The starting design is a 63-residue minibinder that lays two helices against a ParB-like nuclease domain-containing protein from Actinomycetes.

Target: MTKDSDKGHDGNPVLWHGEPEEHDYPAAGRYLSLLTDDARAAAIVESLRLAPVTHHVAKDILRASGLPLLTRDNPHVASDLAKIADGRPLSPVLLVRGDLDAGVAAQIADGYHRVCASYLTDENTDIPVKLVAPIGPGPSRSLEP

Starting binder: QLSPRDRELMRKLLRYREREEARLAARQARGGGSEEEAERERDSFYDNQAIAQHHLEQLRRLE

Folding the sequences together gives this model.
Amino acid sequence: MTKDSDKGHDGNPVLWHGEPEEHDYPAAGRYLSLLTDDARAAAIVESLRLAPVTHHVAKDILRASGLPLLTRDNPHVASDLAKIADGRPLSPVLLVRGDLDAGVAAQIADGYHRVCASYLTDENTDIPVKLVAPIGPGPSRSLEP
Amino acid sequence: QLSPRDRELMRKLLRYREREEARLAARQARGGGSEEEAERERDSFYDNQAIAQHHLEQLRRLE
Repeated sequence: MTKDSDKGHDGNPVLWHGEPEEHDYPAAGRYLSLLTDDARAAAIVESLRLAPVTHHVAKDILRASGLPLLTRDNPHVASDLAKIADGRPLSPVLLVRGDLDAGVAAQIADGYHRVCASYLTDENTDIPVKLVAPIGPGPSRSLEP
Repeated sequence: QLSPRDRELMRKLLRYREREEARLAARQARGGGSEEEAERERDSFYDNQAIAQHHLEQLRRLE
């Protein structure tokens, strides 16, 4: 399979770093503590550190999160749009899968303004993400004695 | 009037906002790390504040 999608197009691709920054993870953990206890938030953050980079399009991320599209009137979206226009790479986004049974939407634990700026560039912008379940794997948990 | 669960979430969001503002201010006063790291911390702070503000606005509409 080839990447012929840009054949005949003058796209303005958003450029991305390959990995998140280390300090993104503690910030995500502090946000996630709004949704669960500190121990589970820490476990989710460790799952994010270990997760592979995958991709989701901007419109799907926003729809799953239930968050509004912020526009260039927002100075942080404007700043990210300027980075995109200048060819400066953005950092990947940290996501936590929602829980439909509990009524919890997917969480953008880091990168909301970058998702919005990517959407404004092209709603189908493919965004590198780390995505994990809201309940991280328990350490060596065995229910069988 | 908010449910007990929504009242707790609102209180958590308000406290989170205040704590993150204080954390950022303390980090900037103390320094440390590169300028790129400091910029990324500010970006994460503003990302999360925007989400917290959105949820606060939704909860206030339910009051």

The binder's first helix runs along target R30, Y31 and L34. Its second stretches from target H23, past the D110 to R114 segment, to L67 and P68. Every structure and binding effect here is a computed best guess, not a measurement.

Binder A50 rests against target Y112. Is A to L at position 50 predicted to improve binding?

Result: No, predicted binding is far worse. The variant has no reliable placement on the target, perhaps because leucine is too bulky to fit beside Y112.

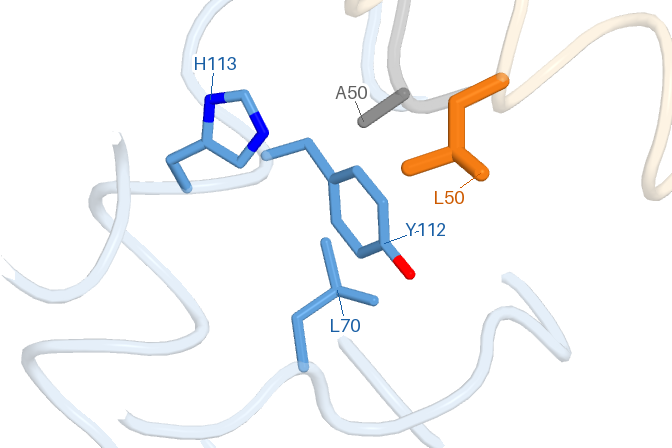
A to L at binder position 50 near target L70, Y112 and H113, with the old side chain gray, the new one orange and target residues blue. These views use one predicted model apiece and draw its polar contacts as dashes; the text goes by what most predictions agree on, which may be fewer bonds.

Binder Y16 lies against target R30, Y31 and L34. Is Y to L at position 16 expected to increase affinity?

Result: No, a large decrease is expected. The model cannot settle on a bound arrangement. Leucine probably cannot cover this patch as tyrosine does.

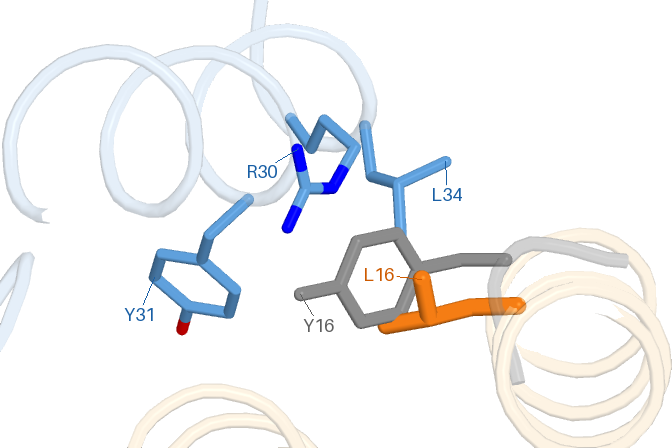
Y to L at position 16, with target R30, Y31 and L34.

Binder H54 contacts target L67 and P68. With H to P at position 54, how would predicted affinity compare?

Result: It is much lower, and the binder's placement becomes uncertain. Proline lacks a backbone hydrogen bond donor and likely distorts the second helix.

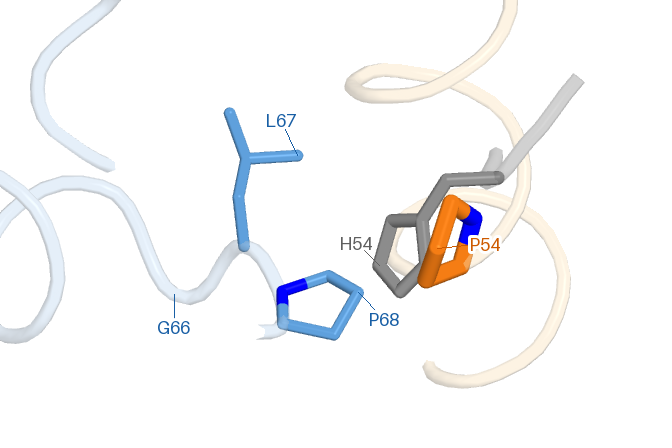
H to P at position 54, overlaid on the earlier pose, with target G66, L67 and P68.

Binder R40 contacts target E21 and H23. Binder D47 sits against target G111 to H113, hydrogen bonding there and forming a salt bridge with R114, but is close to the like-charged D110. Would you expect R to G at position 40 plus D to G at position 47 to loosen the hold?

Result: No, the modelled hold is much tighter, and this becomes the working design. G40 only grazes H23, G47 only grazes Y112 and H113, and binder D43 now pairs with R114. Relief of crowding or charge repulsion may help, but this variant cannot separate the substitutions.

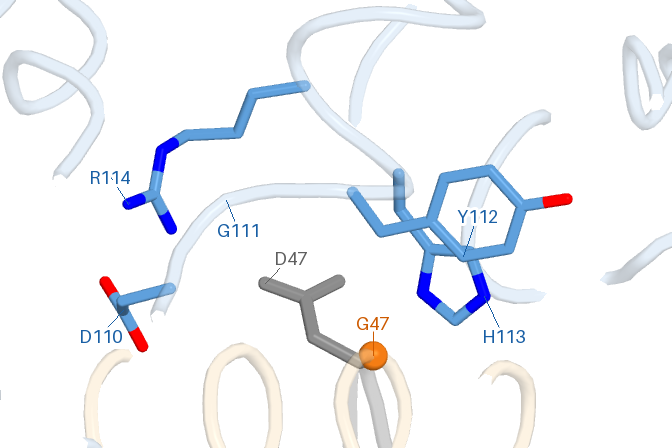
D to G at position 47, with target D110 through R114.

Binder L9 just brushes target L34. Is L to F at position 9 predicted to be affinity-enhancing, affinity-reducing or neutral?

Result: Affinity-enhancing in the model, so F9 joins G40 and G47 in the working design. The larger ring reaches target L35, plausibly burying more hydrophobic surface.

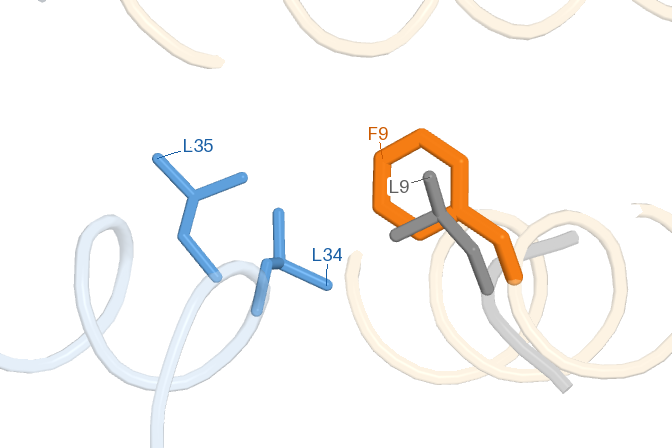
L to F at position 9, with target L34 and L35.

Binder N48 leans on target Y31. Does N to H at position 48 improve predicted binding?

Result: No, it is roughly neutral, and N48 stays. Histidine keeps Y31, reaches target A27 and hydrogen bonds to the A109 backbone, yet the added contacts bring no clear gain.

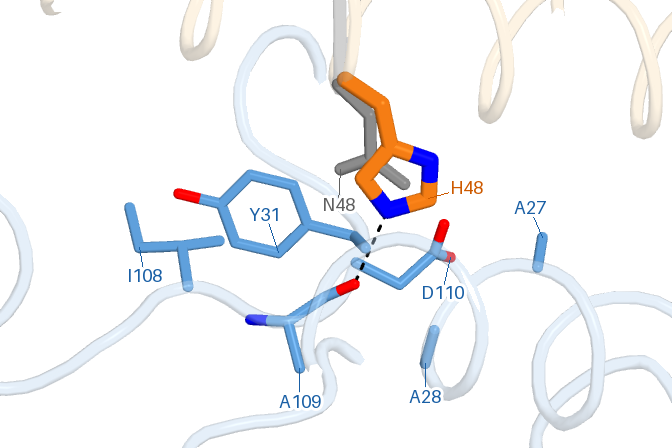
N to H at position 48, with target residues including A27, Y31 and A109.

Binder E8 has no lasting contact with the target. Is E to R at position 8 expected to increase affinity?

Result: No, little change is expected, and it is not kept. Arginine also stays clear of the target, likely making the charge reversal unimportant.

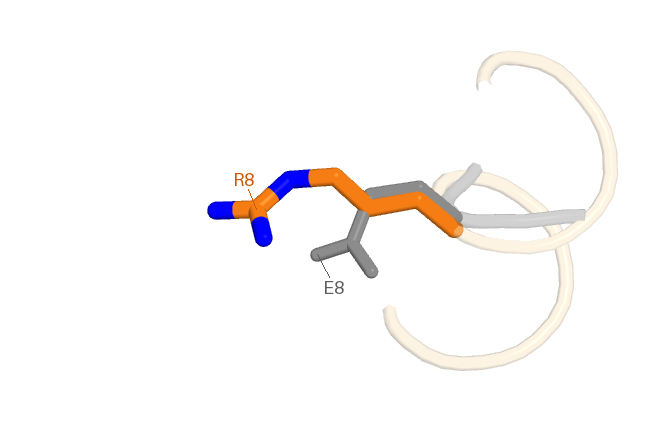
E to R at position 8, with no target residue close enough to draw.

Binder L24, like E8, is away from the interface. With E to R at position 8 plus L to Y at position 24, how would predicted affinity compare?

Result: It is comparable, and neither is kept. Neither new side chain engages the target, which probably explains the indifference.

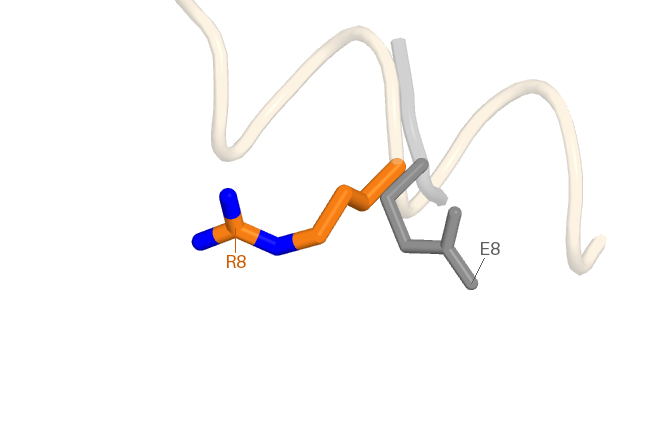
E to R at position 8, with no target residue in drawing range.

Binder G47 lightly touches target Y112 and H113. Would you expect G to D at position 47, restoring the original residue, to loosen the hold?

Result: Yes, the modelled hold loosens, so G47 stays. Aspartate regains its hydrogen bonds and its salt bridge with R114, while binder D43 switches from R114 to target K83. Burying a charge beside target D110 may cost more than those bonds repay. This variant isolates a benefit of glycine at 47, leaving the contribution of G40 unsettled.

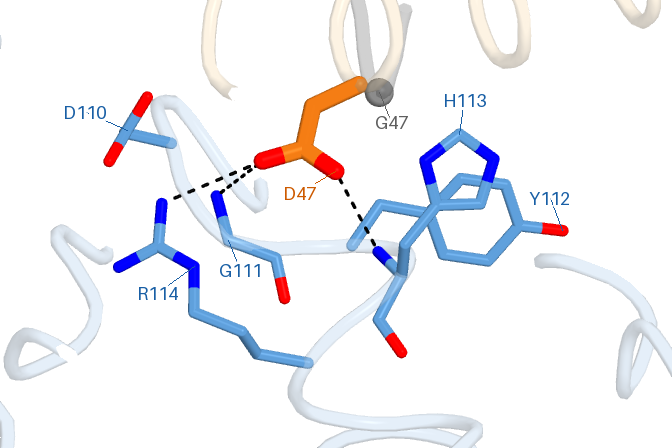
G to D at position 47, with target D110 through R114.

Binder I51 nestles among target Y31, L67 and Y112. Is I to M at position 51 predicted to be affinity-enhancing, affinity-reducing or neutral?

Result: Neutral in the model, and I51 stays. Methionine keeps those partners and adds target I108, so a flexible hydrophobic chain seems to serve about equally well.

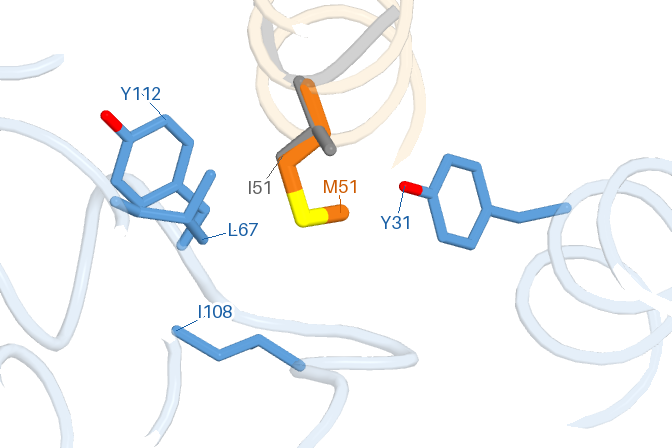
I to M at position 51, with target Y31, L67, I108 and Y112.

Binder E39 forms a salt bridge with target R88. Does E to D at position 39 improve predicted binding?

Result: No, it is roughly neutral, and E39 stays. The shorter acid pairs with target K83 instead, apparently an even trade.

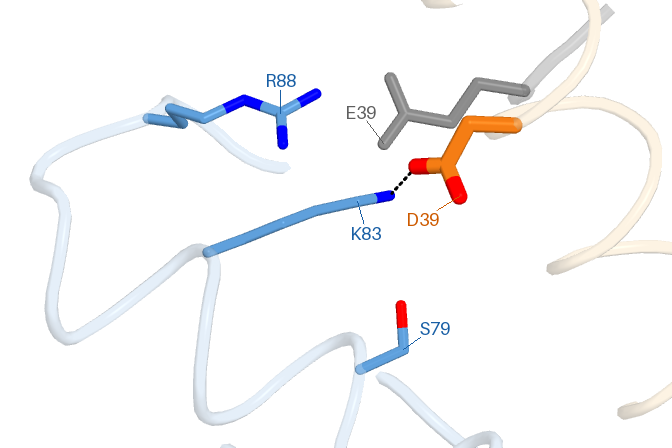
E to D at position 39, with target S79, K83 and R88.

Binder E37 skims target H23, and G47 skims Y112 and H113. Is E to D at position 37 plus G to D at position 47 expected to increase affinity?

Result: No, a decrease is expected, and both are dropped. D37 still only skims H23, while D47 again sits by D110 and takes R114 from binder D43. Since D47 alone is unfavorable, it is the likely cause.

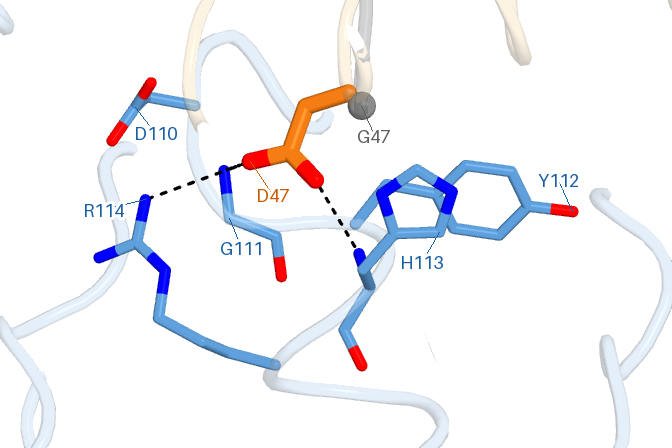
G to D at position 47, beside target D110, H113 and R114.

Binder E20 forms a salt bridge with target R30, and G40 grazes H23. With E to R at position 20 plus G to D at position 40, how would predicted affinity compare?

Result: It is lower, and both are dropped. R20 loses R30, and binder Y16 slips off Y31. D40 contacts H23 and pairs with target K83, but nears the acidic E21. Either substitution could be responsible.

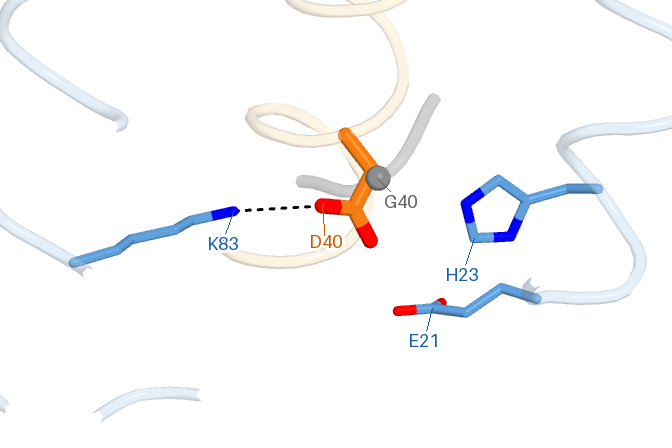
G to D at position 40, with target E21, H23 and K83.

Binder K12 contacts target L34 and hydrogen bonds to its backbone, while R23 lies against the like-charged target R30. Would you expect K to M at position 12 plus R to W at position 23 to loosen the hold?

Result: Yes, the modelled hold loosens, so neither is kept. M12 touches L34 without the hydrogen bond, W23 rests on R30, and binder Y16 loses R30. Tryptophan may displace that arginine, though the effects are not separated.

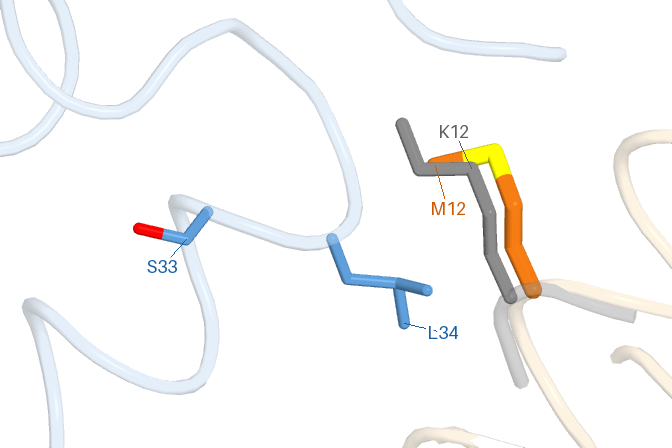
K to M at position 12, with target S33 and L34.

Binder E20 lies against target R30 and pairs with its charge. Is E to W at position 20 predicted to be affinity-enhancing, affinity-reducing or neutral?

Result: Affinity-reducing in the model, so E20 stays. Tryptophan finds no stable partner, and binder F9, K12 and Y16 each lose contact with part of their patch. The salt bridge probably helps seat the first helix.

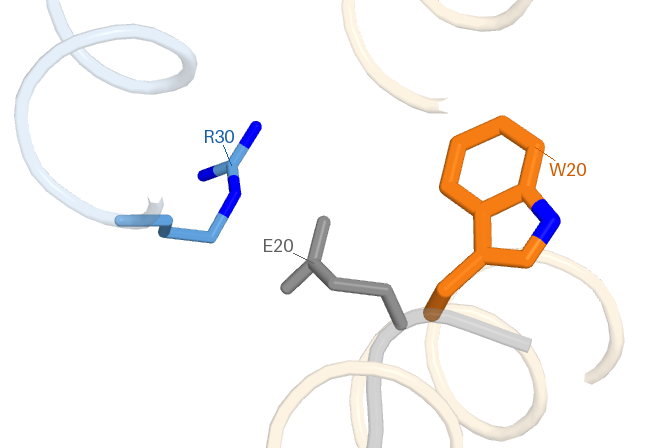
E to W at position 20, with target R30.

Binder L13 brushes target L34, and A50 rests on Y112. Does L to M at position 13 plus A to V at position 50 improve predicted binding?

Result: No, predicted binding is far worse, and both are dropped. M13 sits more firmly on L34, and V50 touches target L70 as well as Y112. The leucine result suggests crowding at 50, though M13 is not tested alone.

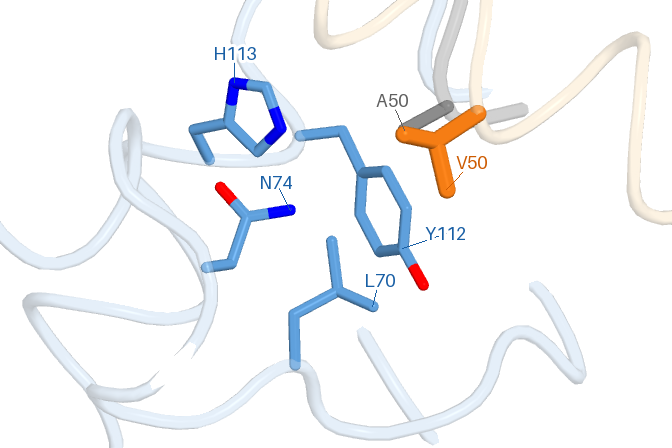
A to V at position 50, with target L70, N74, Y112 and H113.

Binder K12 touches target L34 and bonds to its backbone. Is K to A at position 12 expected to increase affinity?

Result: No, little change is expected, and K12 stays. Alanine loses the hydrogen bond and hardly reaches L34, so the bond seems dispensable. That casts more suspicion on W23 in the earlier pair, without proving it responsible.

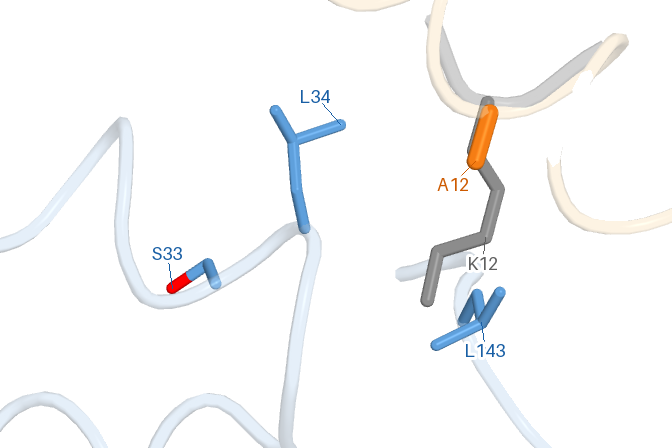
K to A at position 12, with target S33, L34 and L143.

Binder Y16 spans target R30, Y31 and L34. With Y to F at position 16, how would predicted affinity compare?

Result: It is lower, so Y16 stays. Phenylalanine keeps the same partners. The hydroxyl appears to matter, but the contacts do not show why.

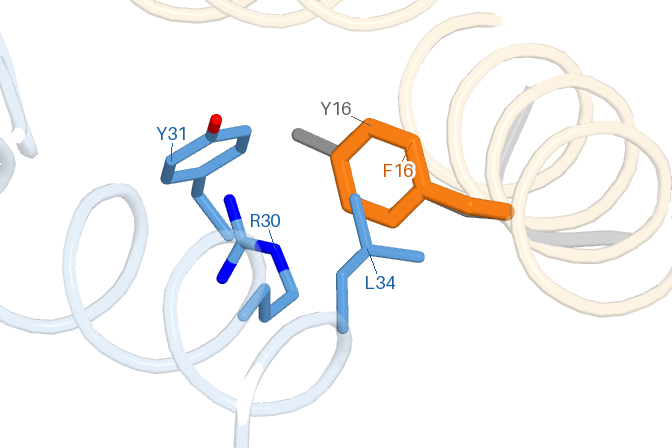
Y to F at position 16, with target R30, Y31 and L34.

Binder S44 hydrogen bonds to target D24 and D110, and I51 contacts Y31, L67 and Y112. Would you expect S to H at position 44 plus I to L at position 51 to loosen the hold?

Result: Yes, the modelled hold is much looser, and both are dropped. H44 keeps the bonds, adds one to target H23 and presses against H23, D24 and A27, while binder E41 loses H23. L51 keeps its partners. Histidine may crowd the site, but leucine's different shape could also contribute.

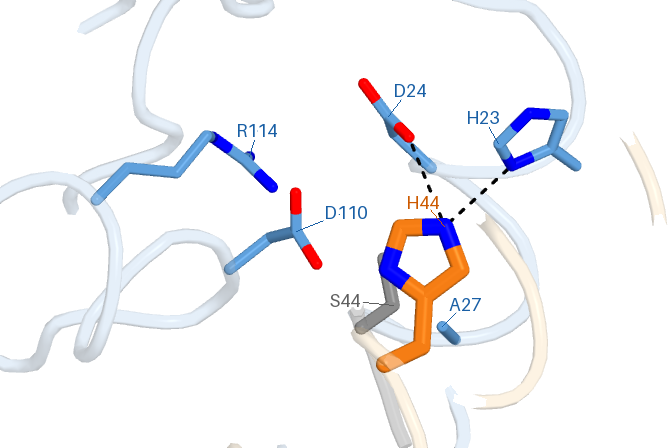
S to H at position 44, with target H23, D24, A27, D110 and R114.

The best design overall carries L to F at position 9, R to G at position 40 and D to G at position 47. It has a confidently modelled interface and is predicted to bind far better than the start.

Final binder: QLSPRDREFMRKLLRYREREEARLAARQARGGGSEEEAEGERDSFYGNQAIAQHHLEQLRRLE

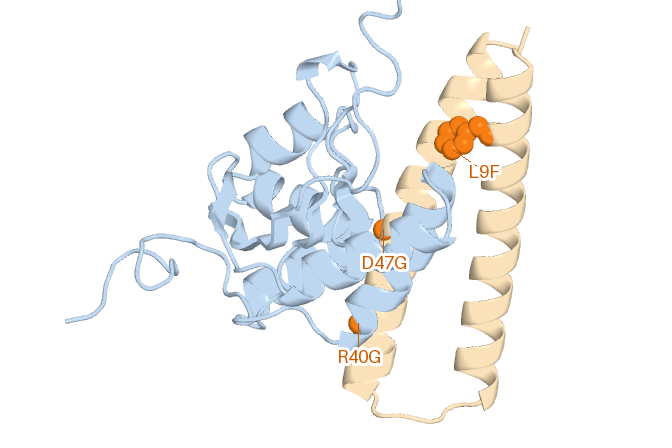
The final complex, with the target pale blue, the binder pale orange and side chains that differ from the start as orange spheres.

On the binder's first helix, the predictions favor phenylalanine at 9 against target L35, tyrosine at 16 across R30, Y31 and L34, and glutamate at 20 paired with R30. Positions 8, 12 and 24 tolerate the substitutions that leave them away from the target or shrink them.

On the second helix, they favor glycine over aspartate at 47 beside target D110, leaving binder D43 to pair with R114. They also favor alanine at 50 against Y112, isoleucine or methionine at 51 among Y31, L67 and Y112, and histidine over proline at 54. Either acid serves at 39. Glycine at 40 and serine at 44 are worth keeping, although neither is tested alone.

The predictions argue against bulk at 50, aspartate at 47, proline at 54, and giving up Y16 or E20. Extra contacts alone do not ensure better predicted binding to this target, which seems to need room around D110 to H113 and hydrophobic cover over Y31, L34 and L35.